# Antibody recognition of YchJ, one candidate at a time

The target is UPF0225 protein YchJ from Flavobacteriales, or possibly one domain of it: MAHKNIHTVITPEQLMRSRYSAFVLADVDYLQLSQHSSQRLSKKEAKELKLWTKSVTWIRLEVLQTTQGLEDLETGRVEFKAHYLENSRLQVIHENSKFCKENGHWVYLEAI

The starting antibody Fv, numbered sequentially along each chain, is: VH: DVQLQESGPSLVKPSQTLSLTCSVTGDPLEVLLLSWIRKFPGNRLEYMGYVSQRDKKYYNPSLKSRISITRDTSKNQYYLDLNSVTTEDTATYYCANSLFEYWGQGTLVTVSA VL: DIVLTQSPATLSVTPGNSVSLSCRASQSVYEFLHWYQQKSHESPRLLIKFANERDSGIPSRFSGSGSGTDFTLSINSVETEDFGMYFCQQLYILPTTFGGGTKLEIK

In silico complex, binder last:
Amino acid sequence: MAHKNIHTVITPEQLMRSRYSAFVLADVDYLQLSQHSSQRLSKKEAKELKLWTKSVTWIRLEVLQTTQGLEDLETGRVEFKAHYLENSRLQVIHENSKFCKENGHWVYLEAI
Amino acid sequence: DVQLQESGPSLVKPSQTLSLTCSVTGDPLEVLLLSWIRKFPGNRLEYMGYVSQRDKKYYNPSLKSRISITRDTSKNQYYLDLNSVTTEDTATYYCANSLFEYWGQGTLVTVSA
Amino acid sequence: DIVLTQSPATLSVTPGNSVSLSCRASQSVYEFLHWYQQKSHESPRLLIKFANERDSGIPSRFSGSGSGTDFTLSINSVETEDFGMYFCQQLYILPTTFGGGTKLEIK
């Protein structure tokens, strides 16, 4: 559900999970919508991302830690591992990602 | 949270097709892959293959072209078909989720005339 | 296929004592190794994921260590419910493979 309507996302963790679903489904439009405007992909980059996410087999998202609070009510961090298969080999993305609000909804900002 | 349960016949005759179902409930993001594993008498475990939510498939080469793994998303069920079975296919069959955190209870299938 | 060799095949221990079980891979699997316990007539129970991470609900007396090709499952102060079979599994390269197991029995 959140992957189709970003305004139902009210926490950084929910945003991270919605973006993961978008990767699994190769929904690059949602990935662009849910990304901070300073990090928007070009048309070429978006096409390359779509091809890549379709080429791998997504296995599992594991949320390790979330932080939202006293530093800034408009920011949050999510540490996660995302496992996928590429060329019959297990790969892992391990990231501590920073999220913030832009224009009234949560967006992904950057890896820390 | 995920629950898996295998079902199907406990006895299959040689040369027939062994067909099993794995019924799944719970978080679909924890079951992006559904895998089948079997345990032979004597405690040897063998990975059989998977099907993904995008219908990508992998089959262990040891099973050659005898294996088929399919799914029905409307029923949240996954299927294992193993063709041309012999007594050496007697085993307990399990389904498991993506990273093998959750396993079904297993179902013993005996291949005997 | 990556071969996992578990040793010893059988390990007898008096409750209260500690043991270590070995799993050696024929090539590096990095940290992508799981440990399982399996009792008679039960499905495998995941104990340790990715070499050293206890699965939810697993008692702290279980721990895993190692990377690459050499891995160890340690059980501190073995309890009577701990006996059974223990398997390692590599998840690095398909087909994922399992070790032959170590039987832990009460001395």
């Amino acid at each position: 559900m959140a992957h189709k309507n970003i305004h139902t996302v009210i926490t950084p963790e929910q945003l991270m999970r919605s973006r993961y679903s978008a990767f699994v489904l190769a929904d690059v439009d949602y990935l662009q919508l849910s990304q901070h405007s300073s990090q928007r992909l070009s048309k070429k980059e978006a096409k390359e991302l779509k091809l890549w996410t379709k080429s791998v087999t997504w296995i599992r998202l594991e949320v390790l830690q979330t932080t939202q609070g006293l530093e800034d009510l408009e920011t949050g961090r999510v540490e996660f591992k995302a496992h996928y298969l590429e060329n019959s080999r297990l790969q892992v993305i391990h990231e501590n990602s920073k999220f913030c609000k832009e224009n009234g909804h949560w967006v992904y900002l950057e890896a820390i | 949270d995920v629950q898996l349960q295998e079902s199907g016949p406990s006895l299959v005759k040689p040369s027939q097709t062994l067909s099993l179902t794995c019924s799944v409930t719970g978080d679909p993001l924890e079951v992006l892959l559904l895998s089948w594993i079997r345990k032979f008498p004597g405690n040897r475990l063998e990975y059989m293959g998977y099907v993904s939510q995008r219908d990508k498939k992998y089959y262990n080469p040891s099973l050659k072209s005898r294996i088929s793994i399919t799914r029905d998303t409307s029923k949240n069920q996954y299927y294992l078909d193993l063709n041309s079975v012999t007594t050496e296919d007697t085993a307990t069959y399990y389904c498991a989720n993506s990273l093998f955190e959750y396993w079904g209870q297993g179902t013993l299938v005996t291949v005997s005339a | 296929d990556i071969v996992l060799t578990q040793s010893p095949a059988t390990l007898s221990v008096t409750p209260g004592n500690s043991v270590s079980l070995s799993c050696r891979a024929s090539q590096s699997v990095y940290e992508f190794l799981h440990w399982y316990q399996q009792k008679s007539h039960e499905s495998p129970r995941l104990l340790i994921k990715f070499a050293n991470e206890r699965d939810s609900g697993i008692p702290s007396r279980f721990s895993g260590s190692g990377s690459g090709t050499d891995f160890t499952l340690s059980i501190n102060s073995v309890e009577t419910e701990d006996f059974g079979m223990y398997f390692c599994q590599q998840l690095y390269i398909l087909p994922t493979t399992f070790g032959g197991g170590t039987k832990l029995e009460i001395k």

All structures and effects described here come from a prediction model rather than from measurement, and real binding may differ.

## 1. Heavy-chain L32D/Y50R

Under heavy-chain L32D/Y50R, the interface is predicted to become far weaker than that of the starting design, the first incumbent. In CDR-H1, L32 lies against target Y20, V24, W58 and I59, while Y50 in CDR-H2 covers target T57 and L85. The candidate cannot be placed reliably on the target. Putting charges against these largely nonpolar surfaces may be costly, though either substitution could be responsible.

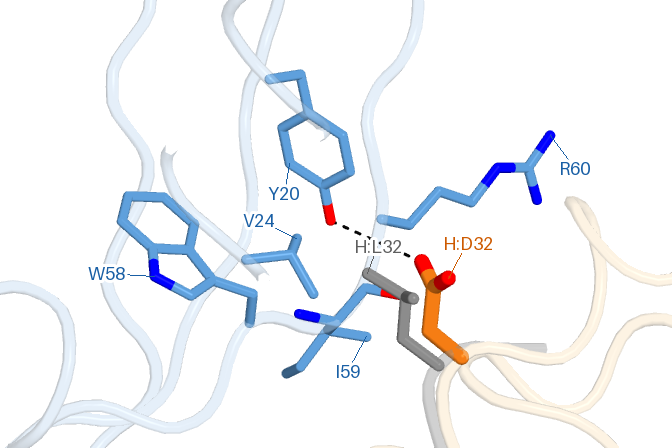
Heavy-chain L32D beside target Y20, V24, W58, I59 and R60, with the old side chain gray, the new one orange and the target's residues blue. Dashes in these pictures mark polar contacts in a single prediction; some don't hold up in repeat predictions, and the text doesn't count them.

## 2. Heavy-chain R54S and light-chain L94N

In the heavy-chain R54S, light-chain L94N variant, the modelled bond with the target is weaker than in the incumbent. Serine in CDR-H2 removes a positive charge near target K54 but finds no lasting partner. In CDR-L3, asparagine keeps the backbone hydrogen bond to target S88 while giving up leucine's packing against L85 and S88. That loss probably outweighs any relief from repulsion.

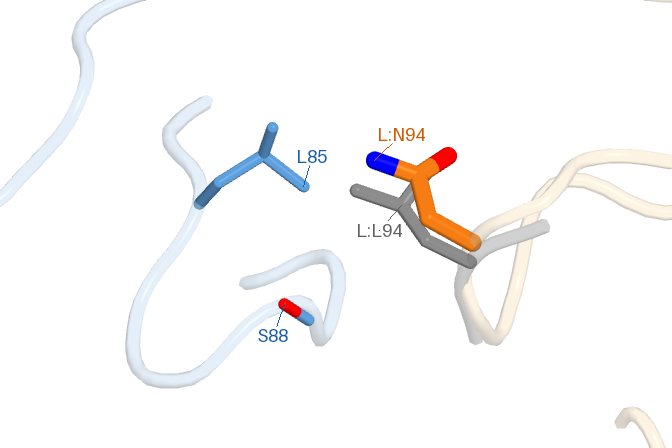
Light-chain L94N with target L85 and S88.

## 3. Heavy-chain E30L/S52G/S98A

With heavy-chain E30L/S52G/S98A, the binder is expected to hold the target about as firmly as before. L30 in CDR-H1 rests against target R60, as glutamate did, and G52 in CDR-H2 sheds only a marginal contact with target T57. A98 in CDR-H3 still meets target I59 but lacks serine's hydrogen bond to its backbone, which therefore seems dispensable here. The incumbent stays.

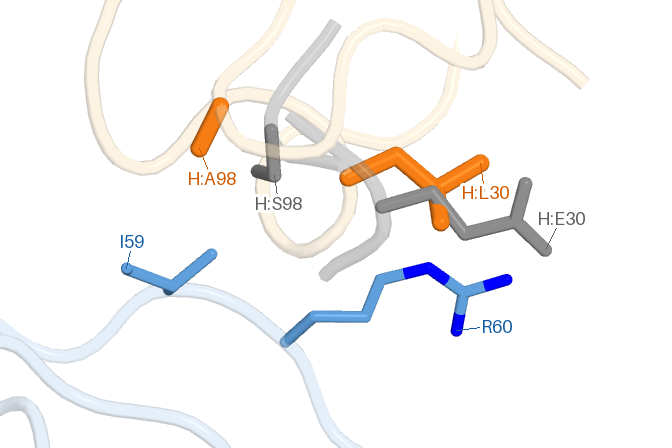
Heavy-chain S98A and E30L with target I59 and R60.

## 4. Heavy-chain L32F and light-chain F50L

Under heavy-chain L32F and light-chain F50L, the predicted interface becomes weaker. Phenylalanine keeps none of leucine's contacts with target Y20, V24, W58 and I59, suggesting that a bulky ring fits poorly however hydrophobic it is. In CDR-L2, leucine only grazes target H83, against which F50 had laid its ring. Either loss could matter.

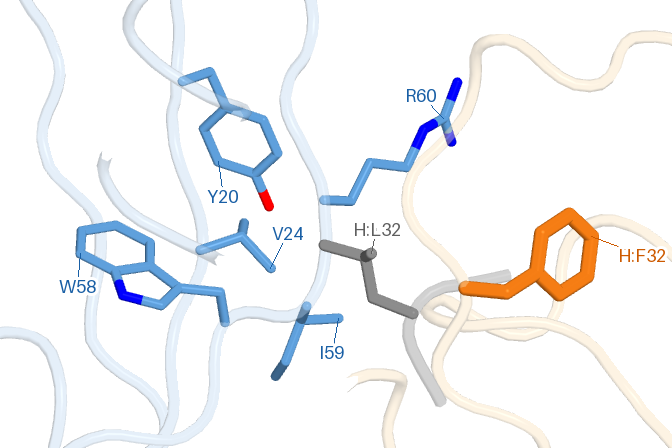
Heavy-chain L32F with target Y20, V24, W58, I59 and R60.

## 5. Heavy-chain S98A/L99T and light-chain F50Y

In the heavy-chain S98A/L99T, light-chain F50Y variant, the computed bond is far weaker than in the incumbent, and no dependable binding arrangement emerges. L99 in CDR-H3 normally spans target I59, R60 and H83, perhaps too far for threonine to reach. Tyrosine adds a hydroxyl to the ring beside target H83. Since S98A was tolerated in candidate 3, suspicion falls on the other two.

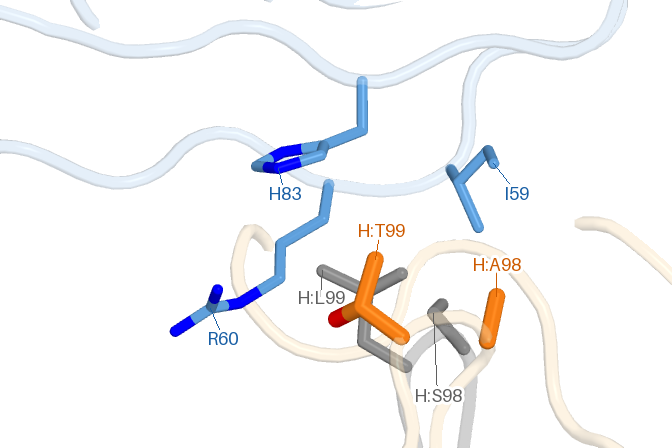
Heavy-chain L99T and S98A with target I59, R60 and H83.

## 6. Heavy-chain E101Q and light-chain F50Y

With heavy-chain E101Q and light-chain F50Y, the binder is predicted to hold the target far less firmly. Again its position is uncertain. Neutral glutamine cannot reproduce the salt bridge from E101 in CDR-H3 to target R60. However, F50Y is shared with the previous candidate, so the added hydroxyl is also a plausible cause.

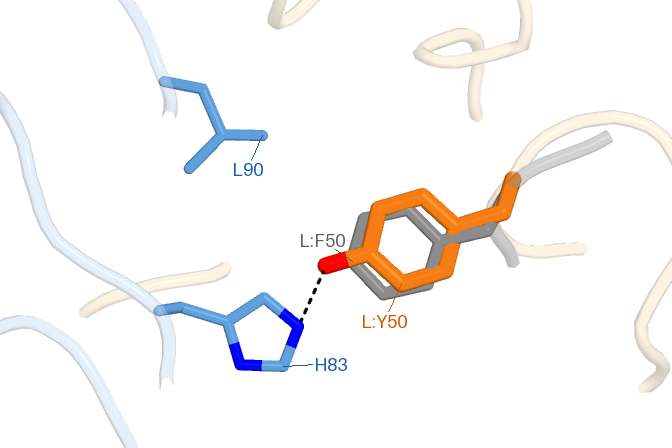
Light-chain F50Y with target H83 and L90.

## 7. Heavy-chain L29I/K56I and light-chain L91H

Under heavy-chain L29I/K56I and light-chain L91H, the interface is expected to become weaker. Heavy-chain L29 and light-chain L91 only brush the target, but K56 in CDR-H2 hydrogen-bonds to the backbone of target K54, S55 and V56, where a helix ends. Isoleucine has no side-chain donor and loses contact. This is the likeliest cost, despite a new hydrogen bond from light-chain Y92 to target R89.

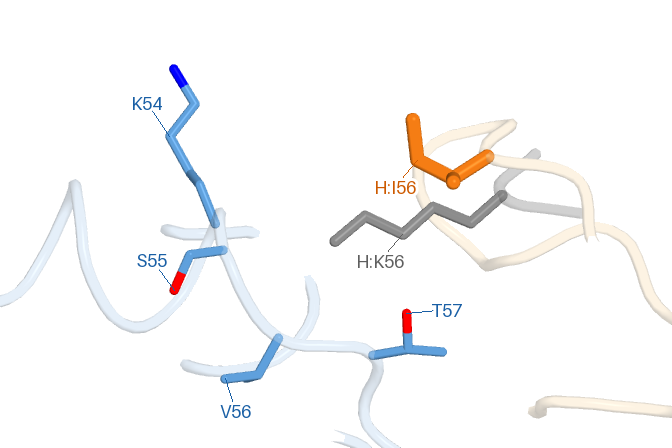
Heavy-chain K56I with target K54, S55, V56 and T57.

## 8. Heavy-chain Y50I/K56Q

In the heavy-chain Y50I/K56Q variant, the predicted bond is weaker than in the incumbent. Isoleucine abandons the tyrosine's contacts with target T57 and L85. Glutamine hydrogen-bonds to target T57, but no longer to the backbone of K54 through V56. CDR-H2 thus appears to loosen at both positions.

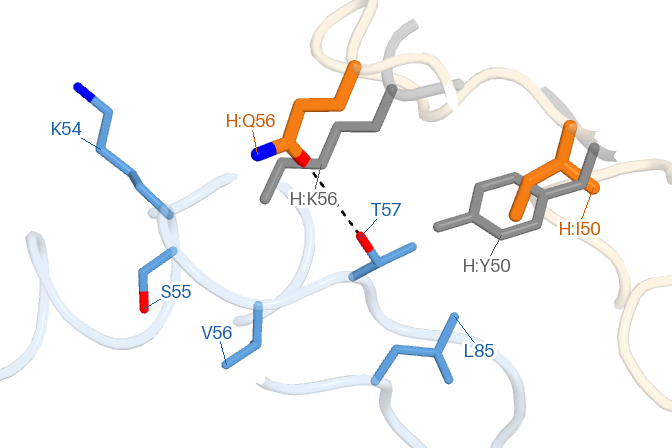
Heavy-chain K56Q and Y50I with target K54, S55, V56, T57 and L85.

## 9. Heavy-chain L32P/L33V and light-chain L91M

With heavy-chain L32P/L33V and light-chain L91M, the modelled binder holds the target far less firmly and has no well-defined placement. Proline may distort CDR-H1, and valine shortens a side chain that reached target T57 and I59. Light-chain position 91 had only slight contact with target L90, making the heavy-chain substitutions the likelier culprits.

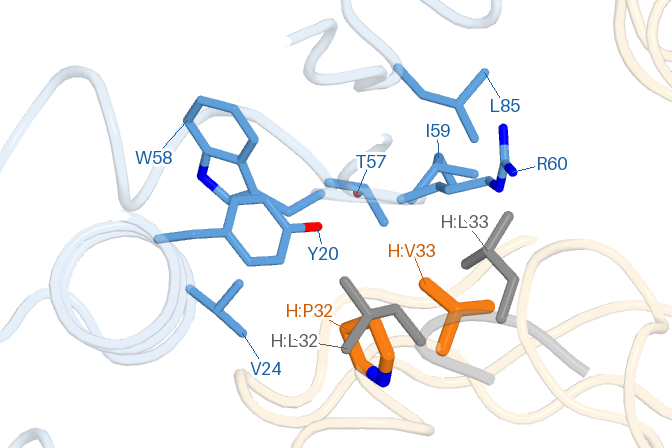
Heavy-chain L32P and L33V with target Y20, V24, T57, W58, I59, R60 and L85.

## 10. Heavy-chain E30Q/K56H

Under heavy-chain E30Q/K56H, the predicted interface becomes neither appreciably stronger nor weaker, and the incumbent stays. Q30 remains against target R60 and adds a hydrogen bond to it. H56 keeps a bond to the backbone of target K54, and both hydrogen-bonds to and leans against T57. Retaining that backbone link may distinguish histidine from isoleucine and glutamine.

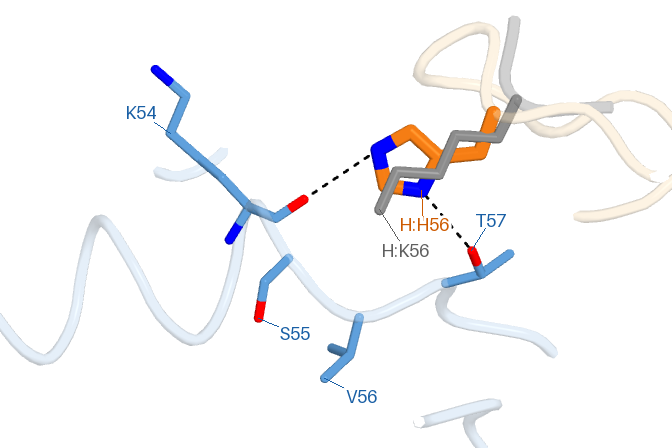
Heavy-chain K56H with target K54, S55, V56 and T57.

## 11. Heavy-chain L32E and light-chain Y92D/I93L

In the heavy-chain L32E, light-chain Y92D/I93L variant, the computed bond is stronger than in the incumbent. E32 gives up target Y20, V24 and W58, but stays against I59 and forms a salt bridge with R60. In CDR-L3, D92 replaces packing against target R89 with a salt bridge and preserves the backbone bond to L90, while L93 touches both S88 and R89.

Pairing acids with these arginines plausibly explains the gain, although no substitution is isolated. Glutamate's extra methylene may give it a reach that aspartate lacked in candidate 1. This candidate becomes the incumbent.

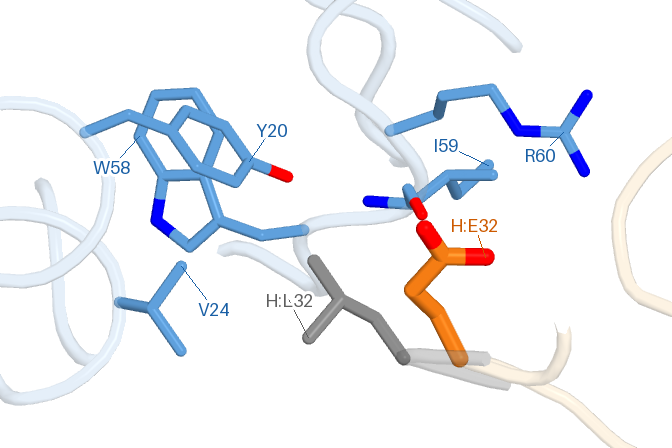
Heavy-chain L32E with target Y20, V24, W58, I59 and R60.

## 12. Heavy-chain S52L/L99Y and light-chain L94T

With heavy-chain S52L/L99Y and light-chain L94T, the binder is expected to hold the target less firmly. L52 gains contact with target T57, and Y99 extends beyond target I59 and R60 to L90 and H83, hydrogen-bonding to the histidine. Yet T94 loses target L85 while adding a bond to S88, and heavy-chain L33 leaves target I59. These hydrophobic losses may outweigh the additions.

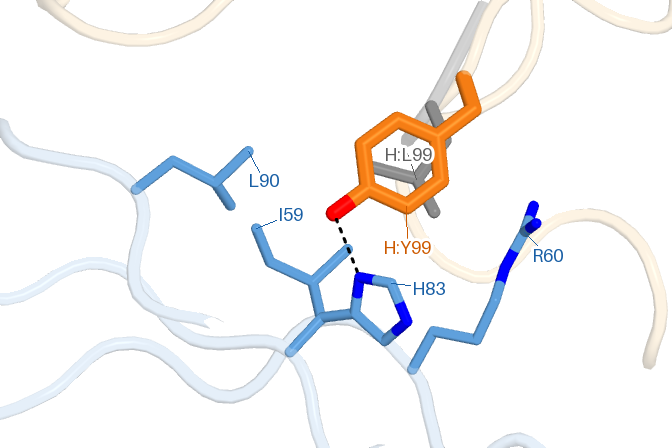
Heavy-chain L99Y with target I59, R60, H83 and L90.

## 13. Heavy-chain L99F/E101D

Under heavy-chain L99F/E101D, the modelled interface keeps about the same strength. Phenylalanine retains target I59 and R60 and also reaches H83 and L90, while aspartate preserves the salt bridge to R60. Both keep the original chemical character, which may be why they are tolerated. Neither is carried forward.

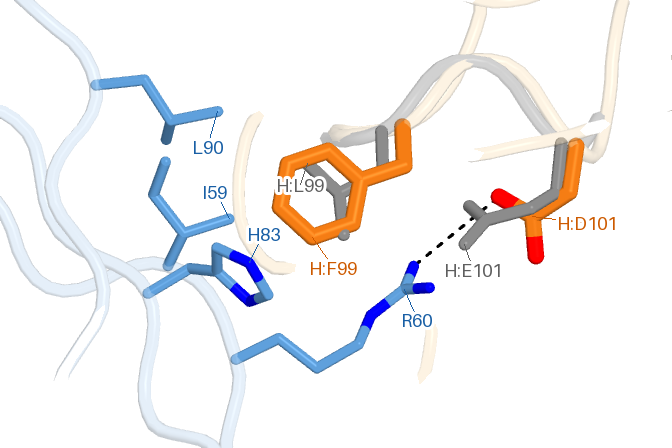
Heavy-chain L99F and E101D with target I59, R60, H83 and L90.

## 14. Heavy-chain E30L/L33I

In the heavy-chain E30L/L33I variant, the predicted bond is stronger than in the incumbent. E30 had by now only a glancing contact with target R60, whereas leucine settles against it. I33 meets target I59 just as leucine did. Closer packing at R60 may help, but E30L also appeared in the neutral candidate 3, so the contacts explain the gain only partly. Both substitutions enter the incumbent.

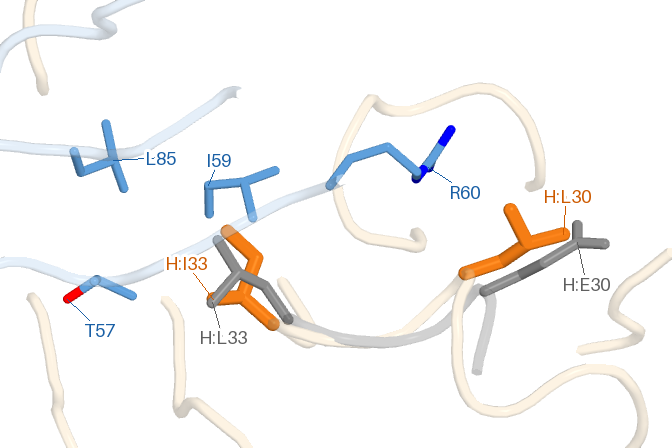
Heavy-chain L33I and E30L with target T57, I59, R60 and L85.

## 15. Heavy-chain L99D and light-chain D92F/L94E

With heavy-chain L99D and light-chain D92F/L94E, the binder is predicted to hold the target far less firmly. D99 gains a salt bridge to target R60 but loses I59, and F92 forfeits the bridge to target R89. E94 keeps its contacts and adds a bond to target S88, yet brings charge against nonpolar L85. Heavy-chain K56 also loses its bonds to the target backbone. Another acid near R60 evidently does not offset these changes.

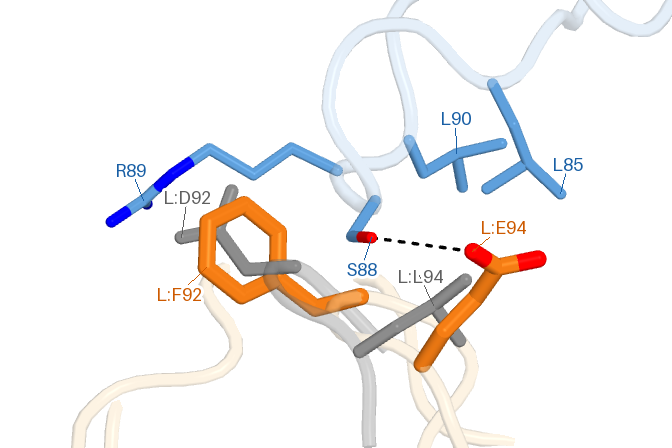
Light-chain L94E and D92F with target L85, S88, R89 and L90.

## 16. Heavy-chain L99E and light-chain L94M

Under heavy-chain L99E and light-chain L94M, the computed interface becomes far weaker. E99 retains target I59 and R60 and adds a hydrogen bond to H83, while M94 keeps leucine's contacts. Heavy-chain I33 loses target I59 and heavy-chain K56 its bond to target V56, but the contacts hardly explain so large a drop. Burying a carboxylate beside I59 may be the hidden cost.

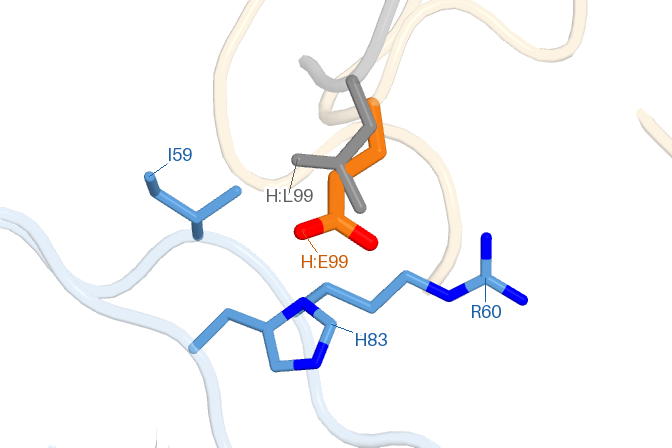
Heavy-chain L99E with target I59, R60 and H83.

## 17. Heavy-chain R54Q and light-chain F32N

In the heavy-chain R54Q, light-chain F32N variant, the expected bond is stronger than in the incumbent, although both residues make less contact. R54 had come to lie against target V24, whereas glutamine only skims V24 and L25. N32 in CDR-L1 keeps target L90 but releases V92. Meanwhile, heavy-chain E32 gains contact with target Y20 and W58 and a hydrogen bond to Y20. The smaller side chains may let CDR-H1 seat more closely. This candidate becomes the incumbent.

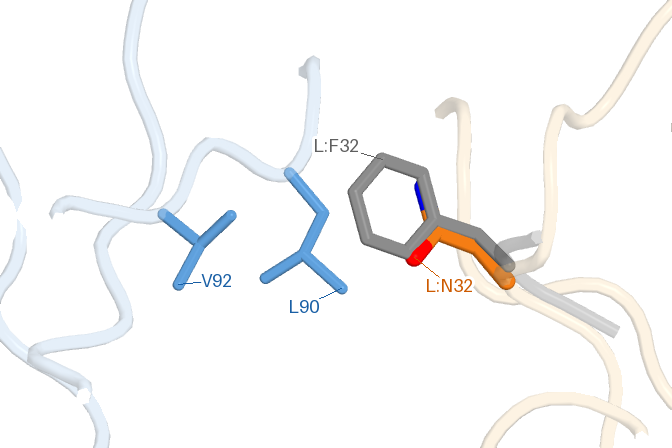
Light-chain F32N with target L90 and V92.

## 18. Heavy-chain S52V and light-chain L94I

With heavy-chain S52V and light-chain L94I, the modelled binder holds the target less firmly. V52 adds packing against target T57, and I94 keeps leucine's contacts with target L85 and S88. However, heavy-chain E32 loses its new contacts with target Y20 and W58. One or both β-branched side chains may shift the binder away from that patch.

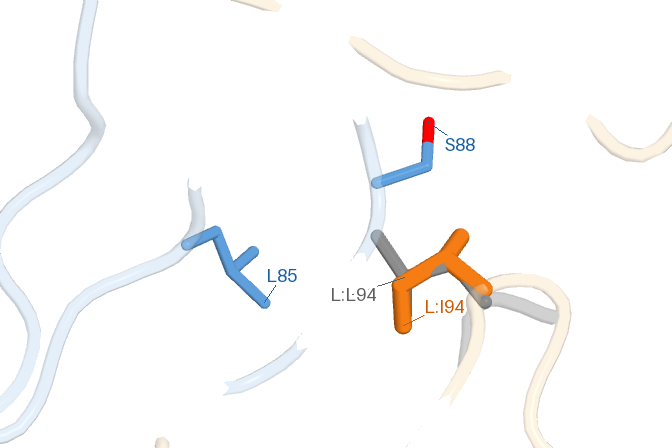
Light-chain L94I with target L85 and S88.

## The resulting design

Candidate 17 is the best overall, with a confidently modelled interface and far stronger predicted binding than the starting design. It carries heavy-chain E30L/L32E/L33I/R54Q and light-chain F32N/Y92D/I93L.

Its sequence is: VH: DVQLQESGPSLVKPSQTLSLTCSVTGDPLLVEILSWIRKFPGNRLEYMGYVSQQDKKYYNPSLKSRISITRDTSKNQYYLDLNSVTTEDTATYYCANSLFEYWGQGTLVTVSA VL: DIVLTQSPATLSVTPGNSVSLSCRASQSVYENLHWYQQKSHESPRLLIKFANERDSGIPSRFSGSGSGTDFTLSINSVETEDFGMYFCQQLDLLPTTFGGGTKLEIK

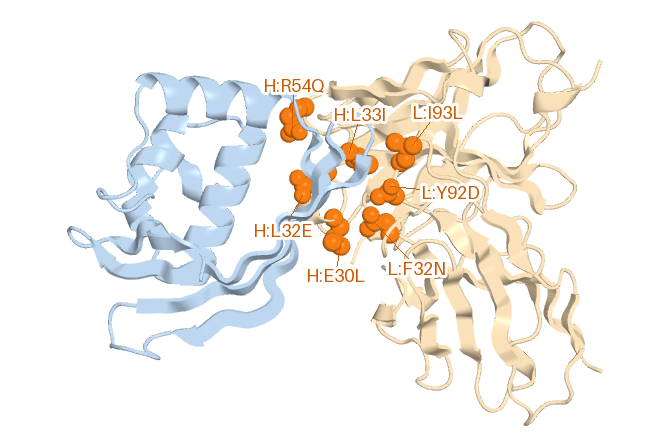
The whole final complex, with the target pale blue, the binder pale orange and the side chains that differ from the start as orange spheres.

## What YchJ asks of a binder

Because substitutions came in groups, the preferences at individual positions are inferences. Along the target strand from T57 to R60, the predictions favor nonpolar packing flanked by acids. Heavy-chain L30 lies against R60, I33 against I59, and L99 against both, with phenylalanine tolerated at 99. Heavy-chain 101 suits glutamate or aspartate, paired with R60. Heavy-chain 32 suits glutamate, which in the final model hydrogen-bonds to target Y20 and the R60 backbone rather than forming its earlier salt bridge.

In CDR-H2, the predictions favor tyrosine at 50 over target T57 and L85, a small residue at 52, and lysine or histidine at 56 to bond with the target backbone. In the light chain, they favor F50 against target H83, D92 paired with target R89, and leucines at 93 and 94 around target S88. The backbone bonds from light-chain 92 and 94 to target L90 and S88 persist throughout the well-placed models.

The predictions disfavor acids or threonine at heavy-chain 99, aspartate, proline or phenylalanine at heavy-chain 32, and replacing light-chain F50 or L94. Extra contacts alone are a poor guide, especially when they come at the expense of existing hydrophobic packing.